User: This site on the phage P1-related protein mixes exposed hydrophobic side chains with acidic and basic ones, many along a loop. How can an antibody cover the greasy parts while satisfying the charges beside them?

Target: MMPKWLPALIINNGYKDWNQYFDDVYRIFERDFVLDKPVYKNIRLGLKKHPEYNGKSATFWHLISEGKIEEERLPCTYRCERITYPKPIIDNSNDKCLKIWIELRKGEKRIHIWYEDENYLVVLAQRGNYILPWTAFYIKEEHRKKKYNKRWNQYKTPS

Starting antibody Fv: VH: QVQLVQSGAEVKKPGASVKVSCKASGYTFTRYNIHWVRQAPGQGLEWMGWIKPYNGKTNYAQKVQGRVTMTADTSTSTAYMDLRSLRSDDTAVYYCARFIDLDQSEVWGQGTTVTVSS VL: DIVMTQTPLSLSVTPGQPASISCKSSQSILYDEGKASLYWYLQKPGQPPQLLIYEGSKRESGVPDRFSGSGSGTDFTLKISRVEAEDVGIYYCMQDLMIPFTFGQGTKVEIK

Structure prediction before any mutation:
């Protein structure tokens, strides 16, 4: 059953050009992460601003693009369409359709929120008492989905 | 001019309900959350929760969970706080507020006195 | 819940003299790589609260520069460099990192 809290994708149709579409993608990010911050287990999320590129925060670019080098990142159509997803997924992280686990990466807790039915993974970084959105992935390849289900099974049992 | 204007004072008996209104003007009502904060006589401030006018979603403080309903009417730019099963310790001034963010200053309503007495 | 503890609870100040109010949180309220989820309010008699300081140290628009905020992590201070008659009221600190949002108990500032 599709959860009531899951919003529609933002599809690039009916826009005059890419820039107008991309501006609306950014406005959704701004609404969802700046004006009305996500909440995970009663903690309001911060935002990783730096490095900025074109006046937009690092978190924004990590959510909508692919690539390890910030200046070489390219927008990913599937992630742009799903910019409406990360905040509701974080806000509703206790919903049964979501698979959650924590991995330590270089001494930092990484909270994974895996929405398997929508092929979407949200990753948060916990730094002491505050939490930042780290990145998100659109994942449709079956070997990658099996990999994340395996990680969920491995890590879901501890405390 | 940005304003939040609240409904007038209410006197209620224990077990009744009260609904306080908060009418917004001078800004885009659906862009920002509305928070409710109360203050018992001679006491400090207590956050009660928020509502997101654009989708009607709420987050309530645990102390009032189950007794409060916050709603928003986007056609009238008005937020409402409905508190049920009133007790004498619900006697307070109730404020609505739009809290500060990066592009907007903070705005508070004038307050609504609710008195609960037998 | 994050408990916000203010000291002192009452302060009587000669006009023109400085005042200092402390606020301590029960756990760190940093949220943005060093930014604090810490706010200072003044509630004048018969009025709603008004925001003075946000992010621990930034003044809201229209707030006189005699008000300053400082501190980090769990320990925060509001300073008034020269108290004026219009500064009378109850001062509250507040955190918005964790739900529920919580206020300190308040500090009543009076003129001698």
């Amino acid at each position: 059953m599709m959860p009531k809290w899951l919003p529609a994708l933002i599809i690039n149709n009916g826009y005059k050009d890419w820039n107008q579409y991309f501006d609306d993608v950014y406005r959704i990010f701004e609404r969802d992460f700046v004006l009305d911050k996500p909440v995970y287990k009663n903690i309001r999320l911060g935002l990783k601003k730096h490095p900025e590129y074109n006046g937009k925060s690092a978190t924004f670019w990590h959510l909508i693009s692919e690539g390890k080098i910030e200046e070489e990142r390219l927008p990913c159509t599937y992630r742009c369409e799903r910019i409406t997803y990360p905040k509701p997924i974080i806000d509703n992280s206790n919903d049964k359709c979501l698979k959650i686990w924590i991995e330590l990466r270089k001494g930092e807790k990484r909270i994974h929120i895996w929405y398997e039915d929508e092929n979407y993974l949200v990753v948060l970084a916990q730094r002491g008492n505050y939490i930042l959105p780290w990145t998100a992935f659109y994942i449709k390849e079956e070997h990658r989905k099996k990999k994340y289900n395996k990680r969920w099974n491995q890590y879901k049992t501890p405390s | 001019q940005v304003q939040l204007v609240q409904s007038g004072a209410e006197v209620k008996k224990p077990g009744a309900s009260v609904k306080v209104s908060c009418k917004a003007s001078g800004y885009t009502f659906t862009r920002y959350n509305i928070h409710w904060v109360r203050q018992a006589p001679g006491q400090g401030l207590e956050w009660m929760g928020w509502i997101k006018p654009y989708n009607g979603k709420t987050n309530y403080a645990q102390k009032v969970q189950g007794r409060v309903t916050m709603t928003a009417d986007t056609s009238t730019s008005t937020a409402y706080m409905d508190l049920r099963s009133l007790r004498s310790d619900d006697t307070a001034v109730y404020y609505c507020a739009r809290f500060i963010d990066l592009d907007q200053s903070e705005v508070w309503g004038q307050g609504t006195t609710v008195t609960v007495s037998s | 819940d994050i408990v916000m503890t203010q000291t002192p609870l009452s302060l009587s100040v000669t006009p023109g003299q400085p005042a200092s109010i402390s606020c301590k949180s029960s756990q760190s309220i940093l949220y943005d790589e060093g930014k604090a989820s810490l706010y200072w309010y003044l509630q004048k008699p018969g009025q709603p609260p008004q925001l003075l300081i946000y992010e621990g140290s930034k003044r809201e628009s229209g707030v006189p520069d005699r008000f300053s905020g400082s501190g980090s992590g769990t320990d925060f201070t509001l300073k008034i460099s020269r108290v004026e008659a219009e500064d009378v009221g109850i001062y509250y600190c507040m955190q918005d990192l964790m739900i529920p949002f919580t206020f300190g108990q308040g500090t009543k500032v009076e003129i001698k």

Model: It needs nonpolar packing alongside well-placed hydrogen bonds and salt bridges, because burying a polar group without a partner is costly. All structures and binding effects here are computed, not measured. Numbering runs sequentially along each chain, without an antibody scheme.

User: Take R to W at heavy-chain position 31, with Q to H at light-chain position 27 and D to Y at light-chain position 32. The arginine rests on target L35, the glutamine grazes target N129, and the aspartate skims target G46, L47 and L132. Is this variant a stronger or weaker binder than the start?

Model: Much weaker, by prediction, so the start remains the baseline. No reliable bound structure emerges. The bulky rings may crowd the interface, but no single substitution can be blamed.

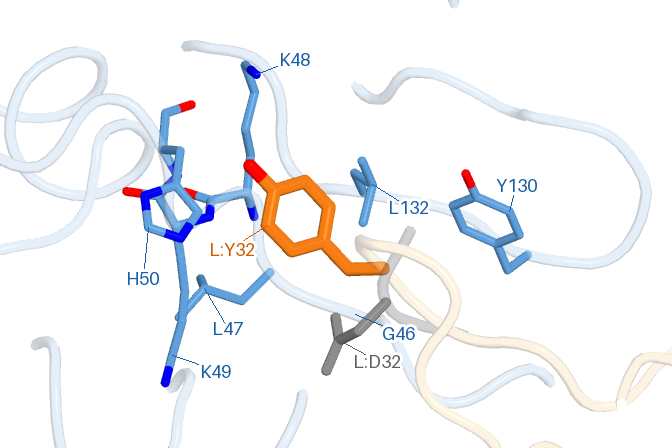
D to Y at light-chain position 32, overlaid on the baseline pose near target G46, L47 and L132, with the old side chain gray, the new one orange and the target blue. Each close-up shows one of several predicted models, with close polar atoms joined by dashes; the text goes by what most predictions agree on, which may be fewer bonds.

User: Light-chain S28, in CDR-L1, sits against target N129. Would S to L at position 28 strengthen the grip?

Model: Yes, it strengthens predicted binding and becomes the baseline. Leucine still meets N129, while light-chain Y31 gains packing against target Y130 and light-chain E33 loses its salt bridge to target R127. The larger side chain may fill the space better and resettle the loop.

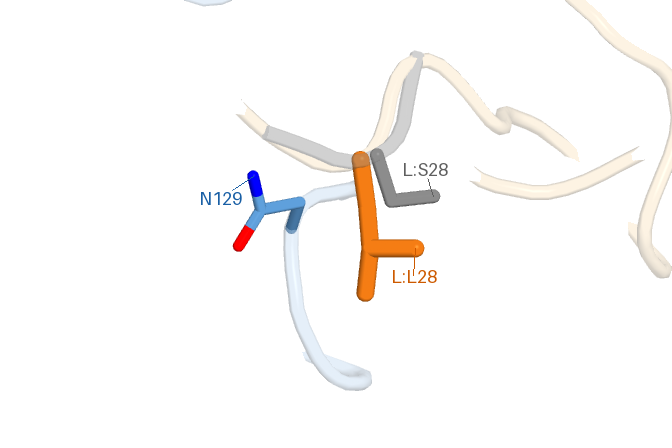
S to L at light-chain position 28, beside target N129.

User: Consider L to P at heavy-chain position 102, with L to S at light-chain position 28 and D to L at light-chain position 32. On the target, the first touches E30, V34 and L35, the second N129, and the third L132. Is my colleague right that this variant binds more poorly?

Model: Yes, it is predicted to bind far more poorly, with no dependable pose, and the baseline stands. Proline may distort CDR-H3, and serine gives back the earlier gain, but the three effects are entangled.

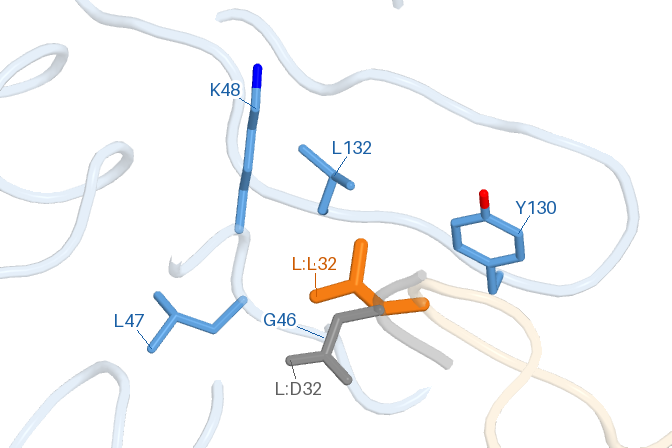
D to L at light-chain position 32, near target Y130 and L132.

User: Would L to T at light-chain position 28 alone, where leucine meets target N129, tighten or loosen the grip?

Model: Loosen it greatly, in the prediction, so leucine stays. No convincing complex forms. Leucine probably offers reach that serine and threonine lack, though the contacts do not explain why threonine loses a pose that serine supports.

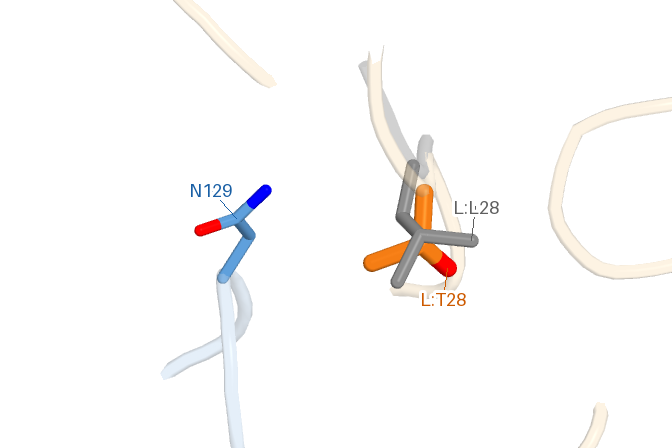
L to T at light-chain position 28, beside target N129.

User: Heavy-chain N33, in CDR-H1, hydrogen-bonds to target D36. Explain whether N to R at position 33 gains or loses affinity.

Model: It loses a great deal of predicted affinity and is dropped. Arginine could in principle pair with aspartate, yet no trustworthy pose appears. It is probably too long for a space that suits a compact amide.

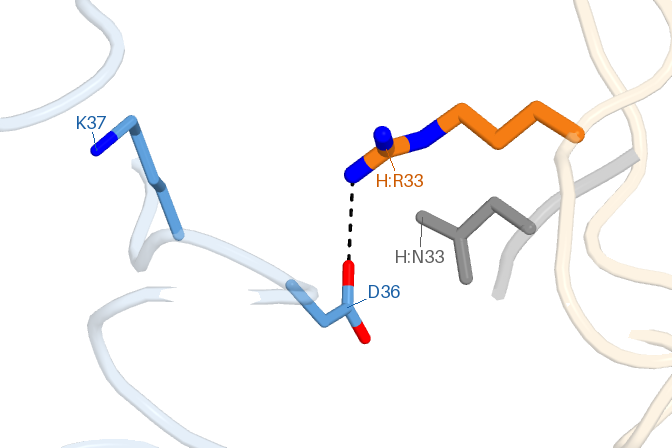
N to R at heavy-chain position 33, near target D36 and K37.

User: Light-chain E60, in CDR-L2, has no lasting contact with the target. What is the expected outcome of E to F at position 60?

Model: Probably unchanged binding, and the baseline keeps glutamate. Phenylalanine also finds no steady partner, presumably because it lies too far away. Light-chain Y31 loses its packing against target Y130 without evident cost.

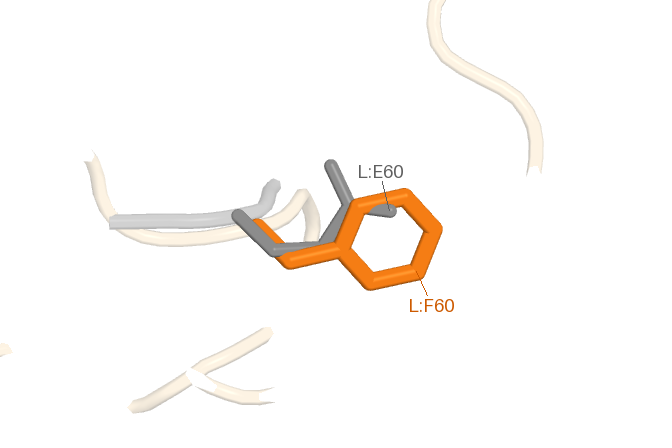
E to F at light-chain position 60, with no target residue close enough to draw.

User: Light-chain L97, in CDR-L3, shares a backbone-to-backbone hydrogen bond with target R44. Does L to D at position 97 make a stronger or weaker binder?

Model: A far weaker one, as modelled, so leucine is retained. The bound arrangement becomes uncertain. A nearby arginine does not guarantee a salt bridge, and aspartate may unsettle the loop that aligns the two backbones.

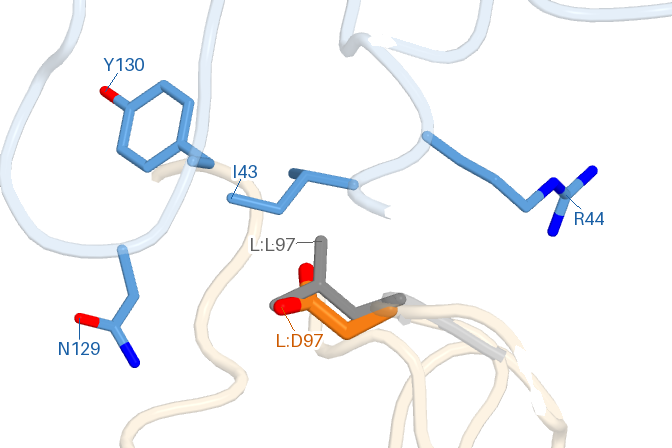
L to D at light-chain position 97, overlaid on the baseline pose near target I43, R44 and N129.

User: Heavy-chain D101, in CDR-H3, lies against target L35. Would D to F at position 101 strengthen the grip?

Model: No, it sharply weakens the predicted grip, leaving the baseline as it is. Phenylalanine ordinarily suits a leucine neighbour, but no credible pose results, which suggests that the ring lacks room.

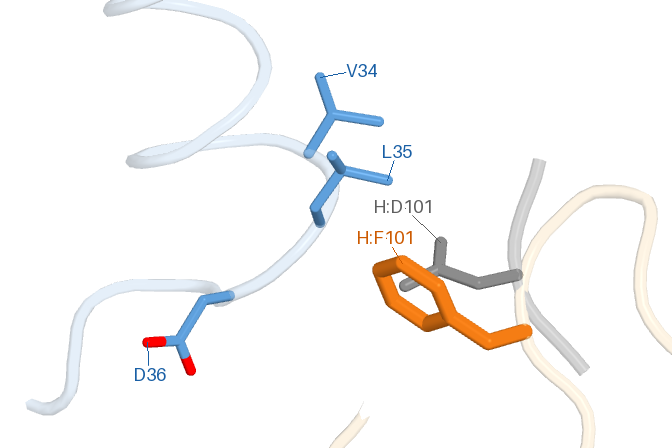
D to F at heavy-chain position 101, near target V34, L35 and D36.

User: Combine K to D at heavy-chain position 52, Y to V at heavy-chain position 54 and E to L at light-chain position 33. The lysine forms a salt bridge with target D36, close to target K87. The tyrosine hydrogen-bonds to that same aspartate and leans on target R31, while the glutamate brushes target K48 and H50. My colleague expects poorer binding. Do you agree?

Model: Yes, predicted binding is far poorer, with no settled complex, and nothing carries forward. Removing two partners of target D36 while placing a negative charge beside it is a plausible cause, though none of the substitutions is tested alone.

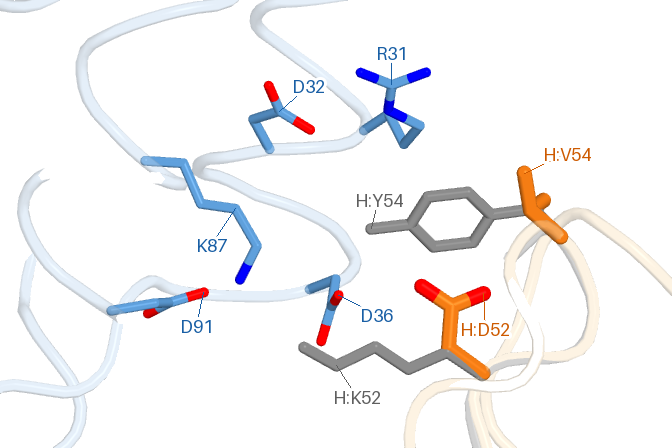
K to D at heavy-chain position 52 and Y to V at 54, overlaid on the baseline pose near target R31, D36, K87 and D91.

User: Would N to E at heavy-chain position 33, replacing the amide bonded to target D36, tighten or loosen the grip?

Model: Loosen it severely, by prediction, and asparagine stays. No reliable pose is found. Glutamate probably repels D36, and since arginine also fares badly, length may matter as well as charge.

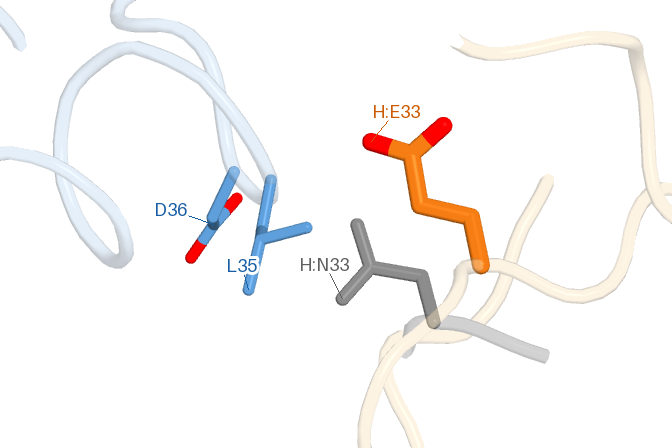
N to E at heavy-chain position 33, near target L35 and D36.

User: Take Y to E at heavy-chain position 54, L to N at light-chain position 30 and I to T at light-chain position 99. The tyrosine engages target R31 and D36, and the leucine grazes target Y130. The isoleucine contacts target V39 and N42, pairing backbones with the latter. Explain whether this variant gains or loses affinity.

Model: It loses heavily in computed affinity, so the baseline holds. Without a dependable structure, I can only suggest that another acid near target D36, reduced nonpolar cover on target V39, or both contribute.

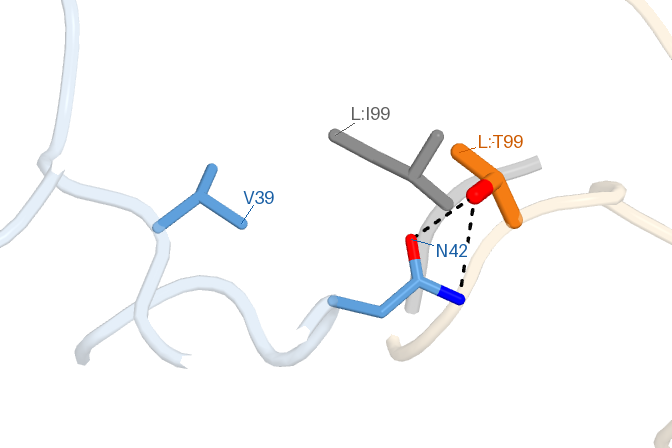
I to T at light-chain position 99, near target V39 and N42.

User: Consider E to D at heavy-chain position 106, L to I at light-chain position 30 and Y to Q at light-chain position 31. The glutamate has no stable target partner, the leucine just reaches target Y130, and the tyrosine presses against it. What is the expected outcome?

Model: Probably improved binding, and all three enter the baseline. Heavy-chain D106 still lacks a steady contact, light-chain I30 grazes target Y130, and light-chain Q31 packs against it. Light-chain D32 gains a hydrogen bond to Y130, so CDR-L1 may sit more favorably, but the credit belongs to the set.

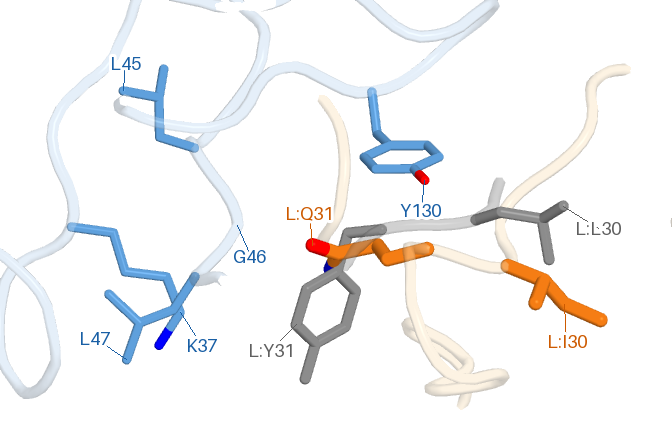
Y to Q at light-chain position 31 and L to I at 30, near target L45, G46, L47 and Y130.

User: Heavy-chain D101 still rests on target L35. Does D to N at position 101 make a stronger or weaker binder?

Model: Stronger, by prediction, and it becomes the baseline. Asparagine keeps the packing and adds a hydrogen bond to the L35 backbone. It likely benefits from keeping aspartate's size, unlike phenylalanine, while trading the charge for a hydrogen-bond donor.

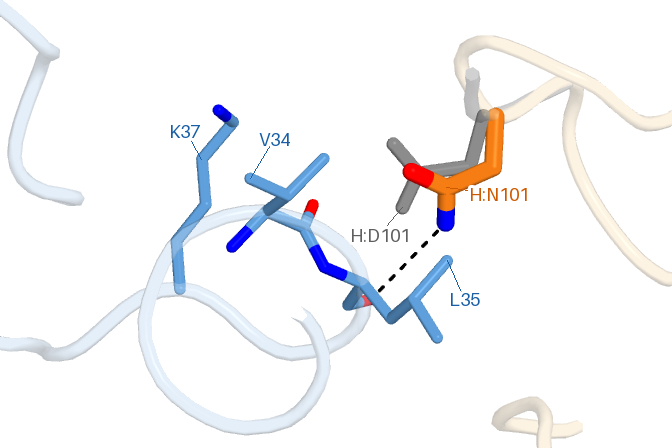
D to N at heavy-chain position 101, near target V34, L35 and K37.

User: Take N to D at heavy-chain position 101, I to A at light-chain position 30 and D to E at light-chain position 32. The asparagine bonds to target L35, and the isoleucine skims target Y130. The light-chain aspartate forms a salt bridge with target R127, hydrogen-bonds to Y130 and touches target L132. Would this strengthen the grip?

Model: No, it weakens the modelled grip and is not kept. Heavy-chain D101 only brushes target V34 and L35, and light-chain A30 has no steady contact. Light-chain E32 keeps the salt bridge and Y130 packing but loses the hydrogen bonds and L132 contact. Target N129 trades light-chain L28 for light-chain Q27 and L97, and light-chain E33 loses a hydrogen bond to target H50. Undoing the asparagine gain probably contributes, while the other substitutions' shares are unclear.

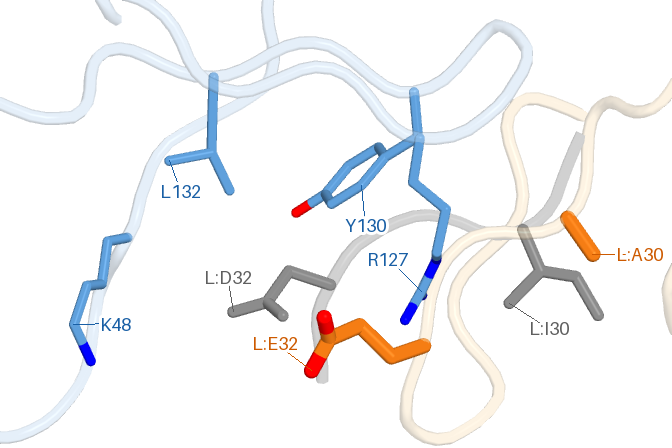
D to E at light-chain position 32 and I to A at 30, near target R127, Y130 and L132.

User: Which design is best overall?

Model: The one carrying light-chain L28, I30 and Q31 with heavy-chain N101 and D106. It is predicted to bind far better than the start, with a confidently modelled interface.

Its sequence: VH: QVQLVQSGAEVKKPGASVKVSCKASGYTFTRYNIHWVRQAPGQGLEWMGWIKPYNGKTNYAQKVQGRVTMTADTSTSTAYMDLRSLRSDDTAVYYCARFINLDQSDVWGQGTTVTVSS VL: DIVMTQTPLSLSVTPGQPASISCKSSQLIIQDEGKASLYWYLQKPGQPPQLLIYEGSKRESGVPDRFSGSGSGTDFTLKISRVEAEDVGIYYCMQDLMIPFTFGQGTKVEIK

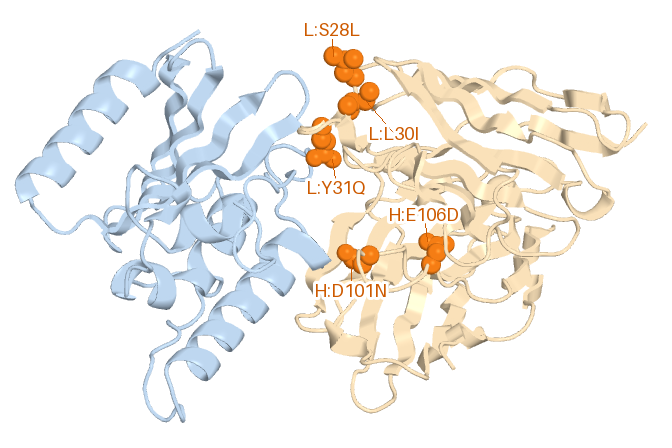
The whole final complex, with the target pale blue, the binder pale orange and side chains that differ from the start as orange spheres.

User: What does this target want from a binder?

Model: The predictions favor polar partners around target D36: a compact amide at heavy-chain 33, lysine at heavy-chain 52 and tyrosine at heavy-chain 54. Nearby, they favor a small neutral donor at heavy-chain 101 for the target L35 backbone, with heavy-chain L102 covering target V34.

On the light chain, L97 and I99 pair backbones with target R44 and N42, while light-chain D96 supplies the acid for R44. CDR-L1 does best with leucine at 28 against target N129, and with light-chain I30, Q31 and D32 together around target Y130, the aspartate also reaching target R127.

The predictions argue against long charged residues at heavy-chain 33, a bulky ring at heavy-chain 101, threonine at light-chain 28 and aspartate at light-chain 97. Matching a neighbour's charge or greasiness appears insufficient unless the side chain also fits.